User: The target is lysosomal protein NCU-G1, and the binder is a nanobody. Numbering runs sequentially along each chain as shown.

Target sequence: MSKLSKEFTEKCKKFFEVNHETRDKLQSCIEENVNSDVNKRCKTLKSDYLFAISQTFCLPEYEAGVKCQKAAGDEWASRCFNENTVVGQCLEVTLKKLYRYGLENHTKNPNALPKKAEK

Starting nanobody, the first reference: QVQLQESGGGLVQPGGSLRLSCAASGRISRSADGSWFRQAPGKEREFVAVAPRLFDITFYADSVQGRFTVSRDDAKNTVYLQMNSLKPEDTAVYYCAIIQSVTGGEYELYWGQGTQVTVSS

Folding the sequences together gives this model.
Amino acid sequence: MSKLSKEFTEKCKKFFEVNHETRDKLQSCIEENVNSDVNKRCKTLKSDYLFAISQTFCLPEYEAGVKCQKAAGDEWASRCFNENTVVGQCLEVTLKKLYRYGLENHTKNPNALPKKAEK
Amino acid sequence: QVQLQESGGGLVQPGGSLRLSCAASGRISRSADGSWFRQAPGKEREFVAVAPRLFDITFYADSVQGRFTVSRDDAKNTVYLQMNSLKPEDTAVYYCAIIQSVTGGEYELYWGQGTQVTVSS
Repeated sequence: MSKLSKEFTEKCKKFFEVNHETRDKLQSCIEENVNSDVNKRCKTLKSDYLFAISQTFCLPEYEAGVKCQKAAGDEWASRCFNENTVVGQCLEVTLKKLYRYGLENHTKNPNALPKKAEK
Repeated sequence: QVQLQESGGGLVQPGGSLRLSCAASGRISRSADGSWFRQAPGKEREFVAVAPRLFDITFYADSVQGRFTVSRDDAKNTVYLQMNSLKPEDTAVYYCAIIQSVTGGEYELYWGQGTQVTVSS
């Protein structure tokens, strides 16, 4: 039940081909700032990467959130709670699947363990 | 280059708790993710938990969601797995894994030796 679909896998493949440089820049920023406030130092790069993910995997949810936020103005946090929650749920599921895709398709195992446990 | 040693496994009754520790040494990326996997006899190794640094979001397998918590102590290079409300189906060898991102969208995955967790009356 937790296996990735062929359609989602192909979407992930294209996403990684297009966005790996953005991911690498964010990774480098985190490594350079581990002893400081990463959230402040890497905010723009993190937003750029999350935006790319939203546009690729959660576009309808993201667009509904933007539409609500435009209508609500300064009251967006309270008036758009449901739309924001739906976007967040989509991103959480997507990030888990993207992480899994990366591990299954882009991983080296320098100290690999046996394929099956010994009885 | 990277060495991992799990500890904290053992025998526990259903409903009990255990805390696993994974001490890491060697050349570890400051952005590396600590994670946990498990393998029951005769079954494929399965994902349990990870706390990726890129997203500040912790992921759990559905079977352990709400019962297990992954955490880390960066000063000690140690990753933890708190296991509560343990069930017989949680019986497995638990492996710590360090996941390091490398340039070009690749990952490097380093495994520990494993620690046995047995949940039985």

Everything said here about structure and binding is a computed prediction: plausible, but not verified by experiment. The first trial makes three substitutions in the binder: Leu54 to Val and Phe59 to Trp, both in CDR2, and Leu109 to Glu in CDR3. Following these, how does the binder compare with the reference in its binding to the target?

Advisor: It is predicted to bind much worse than the reference, which stays unchanged. In the reference, Leu54 packs against the target's Leu26, Gln27 and Ile30, Phe59 against Leu95, Lys96 and Tyr99, and Leu109 against Thr107. The model finds no reliable placement for the variant, so there are no new contacts to compare. Glu109 puts a charge where a greasy side chain sat, which may hurt, but the trial cannot separate the three.

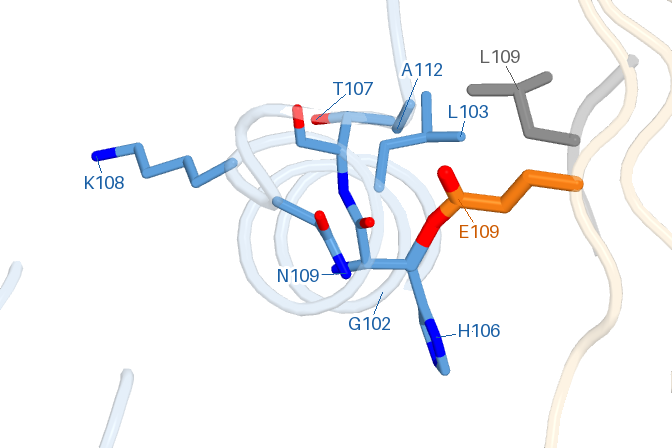
Leu109 to Glu, with the old side chain in gray, the new one in orange and target residues, including Leu103, His106 and Thr107, in blue. Dashes in these pictures mark polar contacts in a single prediction; the text counts only contacts that most of the models share.

User: Next, three CDR3 substitutions in the starting design: Gly104 to Arg, Tyr107 to His and Glu108 to Gln. What is the consequence for target engagement?

Advisor: Probably no real change in engagement, so the reference stays. Tyr107 hydrogen-bonds to the target's Arg23 and packs on Gly102 and Thr107. His107 loses the Arg23 bond but packs on Phe16, Tyr101, Gly102 and His106. Arg104 now packs on His20, where Gly104 made little contact, and residue 108 stays marginal. Perhaps the gains and losses offset each other; His is still an aromatic side chain.

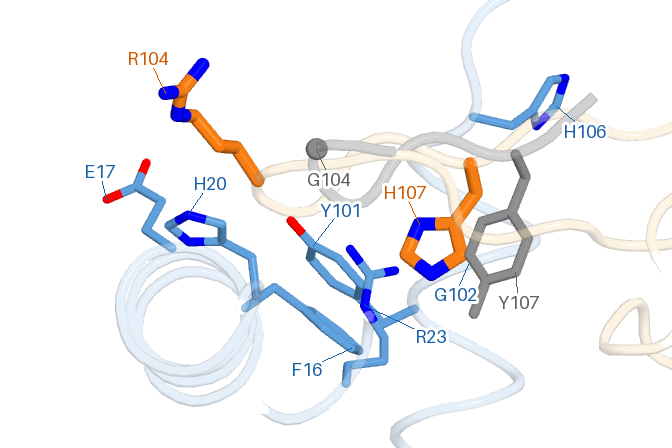
Tyr107 to His and Gly104 to Arg, shown with target residues including Phe16, His20, Arg23 and Tyr101.

User: The third trial also starts from the original design: Leu54 to Gly, Ile99 to Trp and Gly104 to Arg. How does this variant bind compared with the reference?

Advisor: It is predicted to bind far more weakly, and the reference stays. Leu54 covers the target's Leu26, Gln27 and Ile30, while Ile99 in CDR3 packs on Tyr99 and Leu103. The variant gets no dependable pose. Gly54 has no side chain to fill the first site, and Trp99 is much bulkier than Ile, so either could contribute. Arg104 looks a less likely culprit, having been tolerated in the previous trial alongside other changes.

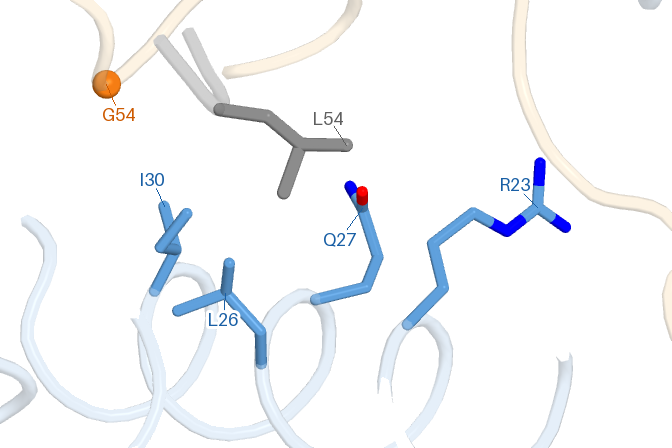
Leu54 to Gly, with the variant laid onto the earlier design's pose beside target residues Arg23, Leu26, Gln27 and Ile30.

User: Now a single substitution in the same reference: Ile99 to Ala. Does the binder attach to the target better than before?

Advisor: No, it is predicted to attach much less well, and Ile99 is kept. Ile99 packs on the target's Tyr99 and Leu103, and with Ala the model no longer places the binder with confidence. Since nothing else changes, the loss belongs to this position. The likely reason is size: Ala is too small to cover the same apolar surface.

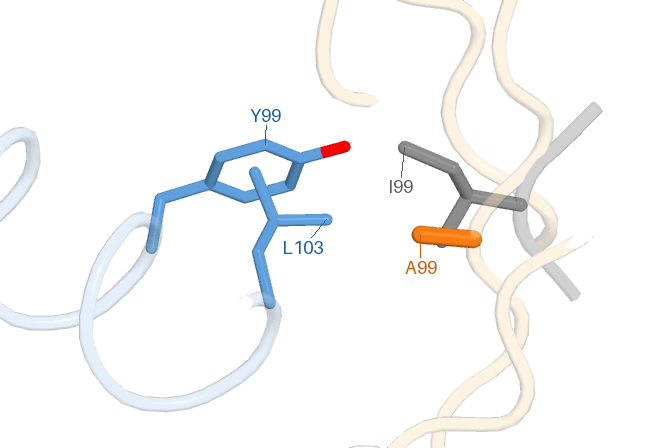
Ile99 to Ala, with target residues Tyr99 and Leu103.

User: Still from the starting design, take Asp33 to Tyr in CDR1, Phe55 to Leu in CDR2 and Gly104 to Asn in CDR3. Following these, how does the binder compare with the reference?

Advisor: It is expected to bind much worse, so none of the three is adopted. Asp33 hydrogen-bonds to the target's Tyr99, Phe55 packs on Tyr49, Leu50 and Leu95, and Gly104 only grazes His20 and Asp24. Again no trustworthy pose emerges. Leu55 gives up an aromatic ring and Tyr33 gives up a negative charge, but which change matters most stays open.

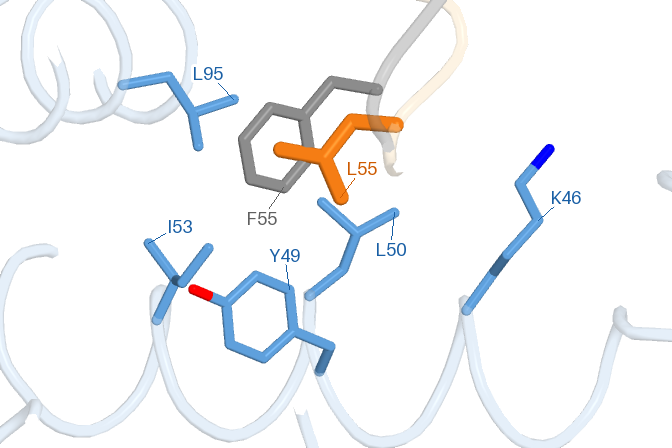
Phe55 to Leu, with target residues including Tyr49, Leu50, Ile53 and Leu95.

User: Another CDR3 trio in the starting design: Ile99 to Leu, Ser101 to Gln and Glu108 to Tyr. What is the consequence for target engagement?

Advisor: Probably stronger engagement; all three are carried into a new reference. Leu99 packs on the target's Tyr99 and Gly102. Gln101 reaches Phe16 and Arg23, and its backbone hydrogen-bonds to Gln27, where Ser101 only packed on Gln27. Tyr108 packs on Thr107, which Glu108 did not. The larger side chains at 101 and 108 plausibly add contact, but the whole pose shifts, so no single substitution can take the credit.

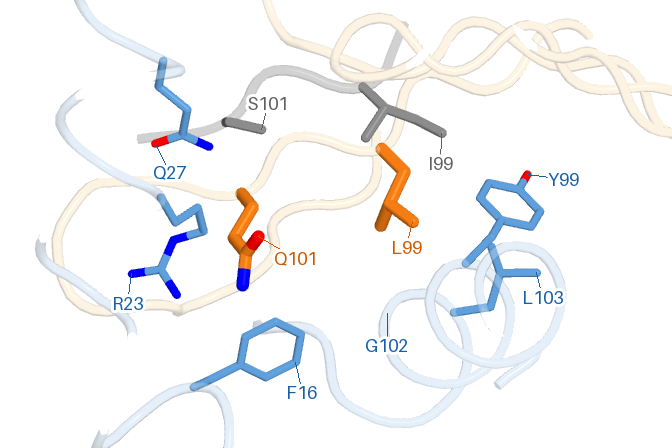
Ser101 to Gln and Ile99 to Leu, with target residues including Phe16, Arg23, Gln27 and Tyr99.

User: On that new reference, make Val50 to Leu and Leu54 to Gln in CDR2, plus Tyr107 to Leu in CDR3. How does this variant bind compared with the reference?

Advisor: Much more weakly, by prediction, and the reference stands. There, Val50 packs on the target's Tyr99, Leu54 on Leu26 and Gln27, and Tyr107 on Phe16, Tyr101, Gly102 and His106. The variant has no reliable pose. Gln54 brings polarity to an apolar contact and Leu107 removes an aromatic ring; both are suspects, neither is isolated.

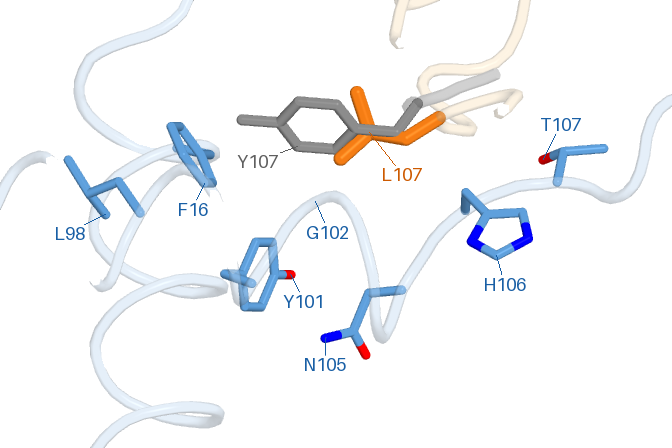
Tyr107 to Leu, laid onto the earlier design's pose, with target residues including Phe16, Tyr101, Gly102 and His106.

User: Next, one substitution: Leu109 to Phe, in CDR3. Does the binder attach better than before?

Advisor: No, it is predicted to attach less well, and Leu109 stays. Both side chains pack on the target's Leu103 and His106, so the listed contacts do not explain the drop. Phe is bulkier, and the site may have little room for it, but that is only a guess.

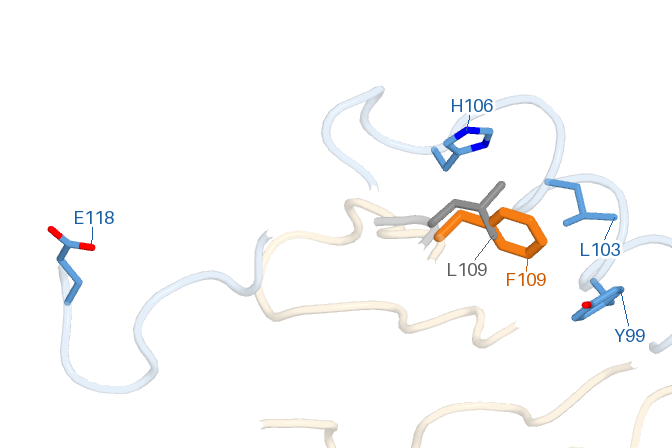
Leu109 to Phe, with target residues Tyr99, Leu103, His106 and Glu118.

User: Another single substitution: Leu54 to Ile, in CDR2. Following it, how does the binder compare with the reference?

Advisor: The two are predicted to bind comparably, and the reference keeps Leu54. Leu54 packs on the target's Leu26 and Gln27, Ile54 on Leu26 and Ile30. Both are apolar and the same size, which fits the small effect.

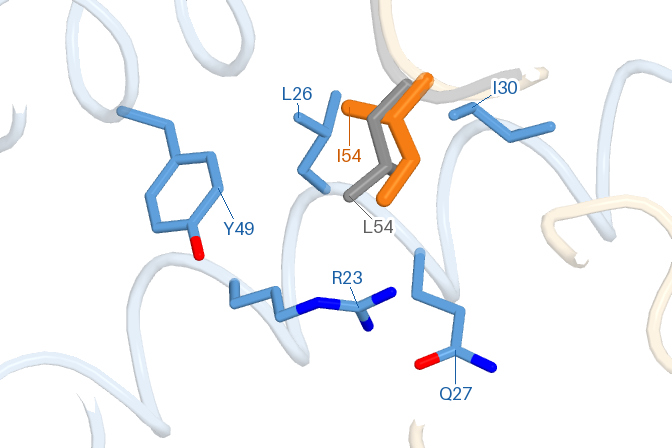
Leu54 to Ile, with target residues including Leu26, Gln27, Ile30 and Tyr49.

User: Now Ser31 to Thr in CDR1, Arg53 to Gly in CDR2 and Tyr107 to Phe in CDR3, together. What is the consequence for target engagement?

Advisor: Engagement is probably stronger, and all three join the reference. Thr31 packs on the target's Gln27 and Ile30, as Ser31 did. Gly53 nearly gives up Arg53's contact with Ile30. Phe107 keeps the packing on Phe16, Tyr101, Gly102 and His106, suggesting that the ring matters more there than Tyr's hydroxyl. Elsewhere, Arg30 gains a hydrogen bond to the backbone of Val34, and Leu54 now packs on Tyr49. The gain cannot be assigned to one substitution.

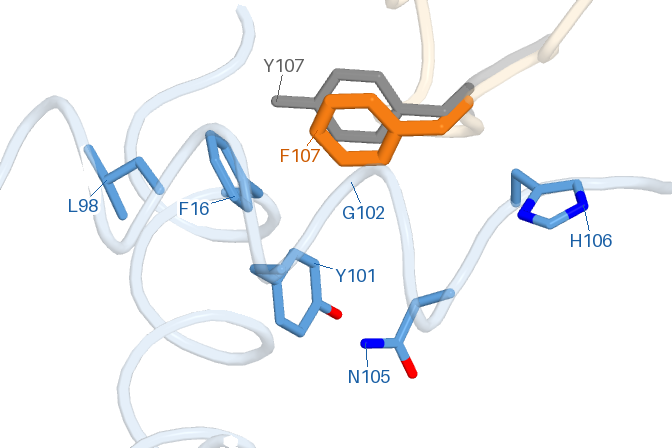
Tyr107 to Phe, with target residues including Phe16, Tyr101, Gly102 and His106.

User: With those in place, change Thr103 to Gly in CDR3. How does this variant bind compared with the reference?

Advisor: More tightly, by prediction, so Gly103 is carried forward. Neither residue makes more than marginal contact with the target: Thr103 skims Asp24, Gly103 skims His20 and Asp24. The visible gain is next door, where Gly104 forms a backbone-to-backbone hydrogen bond with Glu17. Gly's greater flexibility may help the loop settle there. A contact between Gln1 and Asn111 is lost.

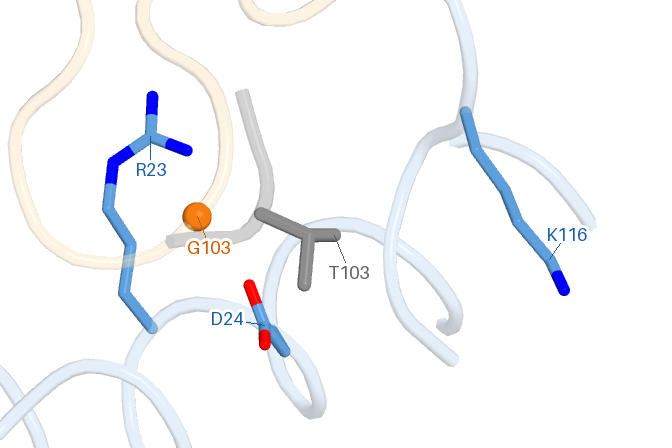
Thr103 to Gly, with target residues Arg23, Asp24 and Lys116.

User: From this updated reference, Phe107 to Leu alone. Does the binder attach better than before?

Advisor: No, it is predicted to attach much less well, and Phe107 remains. Phe107 packs on the target's Phe16, Tyr101, Gly102 and His106; Leu107 keeps only His106, plus a backbone pairing with Thr107. Gly104 also loses its bond with Glu17. New hydrogen bonds from Gln101 to Asp24 and Gln27 do not make up for this. Losing the aromatic ring is the likely cause.

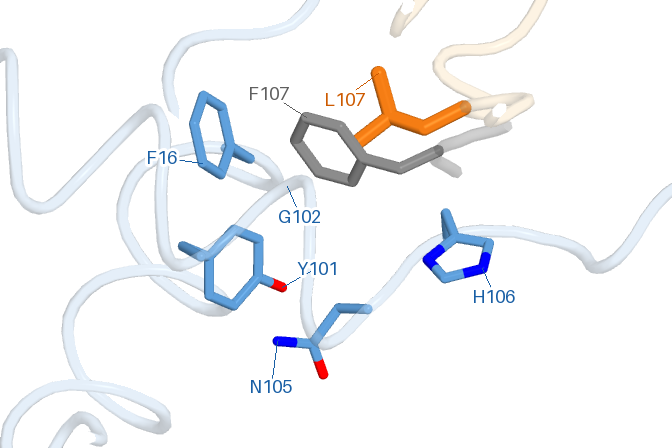
Phe107 to Leu, with target residues including Phe16, Tyr101, Gly102 and His106.

User: Next, Ser29 to Asn in CDR1 with Tyr108 to Leu and Leu109 to Ile in CDR3. Following these, how does the binder compare with the reference?

Advisor: It is predicted to bind worse, and the reference is unchanged. Ser29's hydrogen bond to the target's Glu31 disappears; Asn29 packs on Gln27 instead. Leu108 still packs on Thr107. Ile109 keeps His106 but loses Leu103, while its backbone gains a hydrogen bond to Asn109. The lost polar and apolar contacts may both count, but the trial does not separate them.

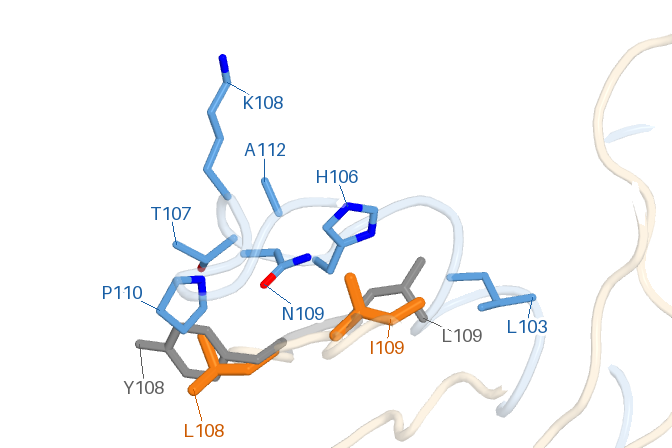
Leu109 to Ile and Tyr108 to Leu, with target residues including Leu103, His106, Thr107 and Asn109.

User: Then Leu54 to Ala and Phe55 to Ser in CDR2, with Tyr108 to Thr in CDR3. What is the consequence for target engagement?

Advisor: Probably weaker engagement, so none is kept. Leu54 packs on the target's Arg23, Leu26 and Tyr49; Ala54 retains only Tyr49. Phe55 covers Tyr49, Leu50, Ile53 and Leu95; Ser55 retains only Leu50. Thr108 barely meets the target, and the pose shifts. Three smaller side chains covering less surface is a reasonable explanation, though their shares are unknown.

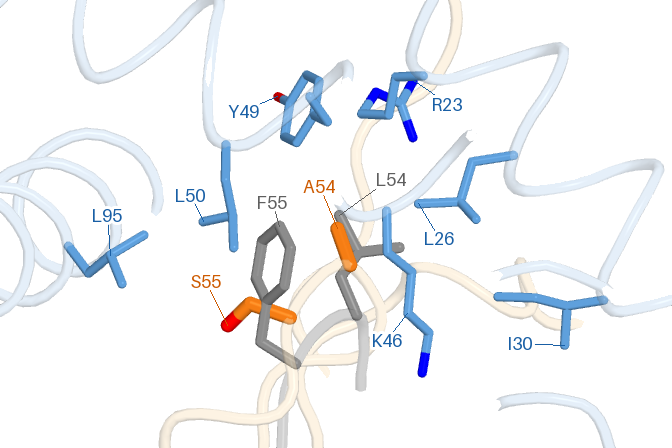
Phe55 to Ser and Leu54 to Ala, with target residues including Leu26, Tyr49, Leu50 and Leu95.

User: Now Asp33 to Pro in CDR1, with Gly104 to Gln and Tyr110 to Asn in CDR3. How does this variant bind compared with the reference?

Advisor: More weakly, by prediction, and the reference holds. Pro33 still packs on the target's Tyr99, as Asp33 does, and residue 110 is marginal either way. Gln104 packs on Glu17 and His20 but loses Gly104's backbone bond with Glu17. That loss may matter, yet new contacts appear elsewhere, so the contacts give no clear explanation.

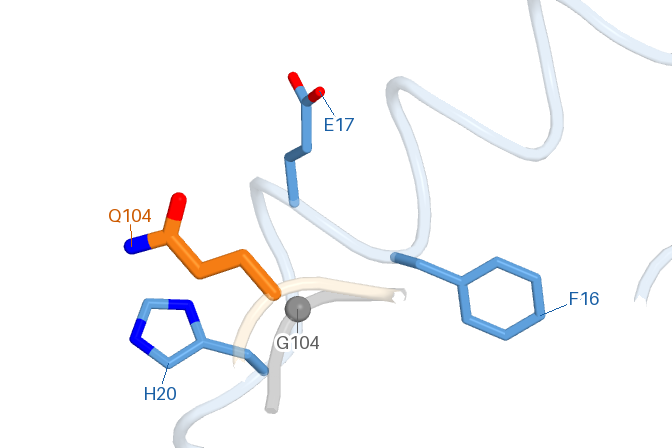
Gly104 to Gln, with target residues Phe16, Glu17 and His20.

User: And Thr31 to Ser in CDR1, Leu54 to Gln in CDR2 and Leu99 to Phe in CDR3? Does the binder attach better than before?

Advisor: No, it is predicted to attach far less well, with no dependable pose. The reference has Thr31 on the target's Gln27 and Ile30, Leu54 on Arg23, Leu26 and Tyr49, and Leu99 on Tyr99 and Gly102. Polar Gln54 suits an apolar contact poorly, and Phe99 changes the shape at a sensitive position, but the blame cannot be divided.

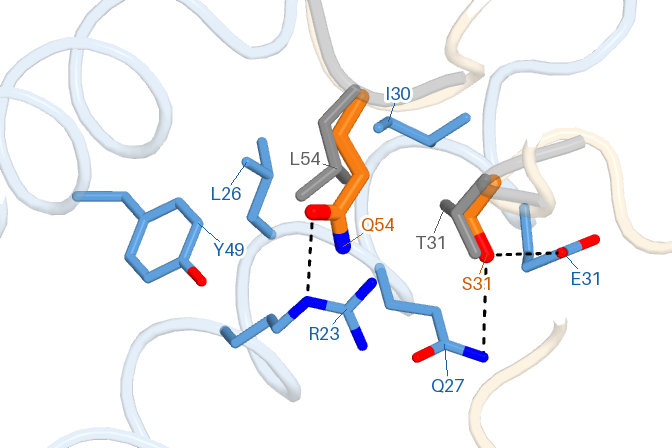
Leu54 to Gln and Thr31 to Ser, with target residues including Gln27, Ile30, Glu31 and Tyr49.

User: Which design is the best overall, and what does this target want from a binder?

Advisor: The best is the reference reached with Thr103 to Gly. It carries Thr31, Gly53, Leu99, Gln101, Gly103, Phe107 and Tyr108, and is predicted to bind far better than the start.

Final sequence: QVQLQESGGGLVQPGGSLRLSCAASGRISRTADGSWFRQAPGKEREFVAVAPGLFDITFYADSVQGRFTVSRDDAKNTVYLQMNSLKPEDTAVYYCAILQQVGGGEFYLYWGQGTQVTVSS

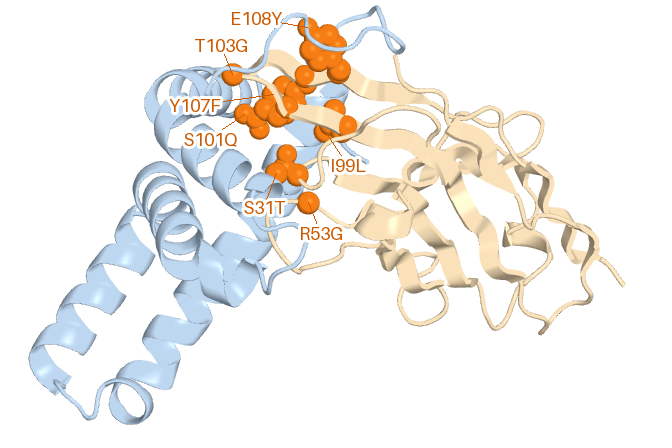
The whole final complex, with the target in pale blue, the binder in pale orange and the side chains that differ from the start as orange spheres.

The predictions favor an apolar core with a few polar contacts around it. Position 99 needs a mid-sized aliphatic side chain, Ile or Leu, against the target's Tyr99: Ala alone is very costly, and Trp and Phe appear only in failing combinations. Position 107 wants an aromatic ring among Phe16, Tyr101 and His106. Phe and Tyr serve, His was tolerated in a trio, and Leu alone costs a great deal.

In CDR2, position 54 accepts Leu or Ile; Val, Ala, Gly and Gln all occur in weaker combinations, so their own effects are less certain. Phe55 is best kept, with the same caution. At 109, Leu is favored over Phe, while Ile and Glu were tried only in losing groups. Gly103 is favored on its own evidence, and Gly104 looks sensible beside it, since its backbone meets Glu17. Gln101 and Tyr108 arrived in a winning trio, so their separate worth is unproven.

Around this core, Ser29 bonding to Glu31 and Arg30 to the backbone of Val34 are worth preserving. Above all, avoid shrinking position 99 or removing the ring at 107; placing polar or charged groups in the apolar contacts also looks risky.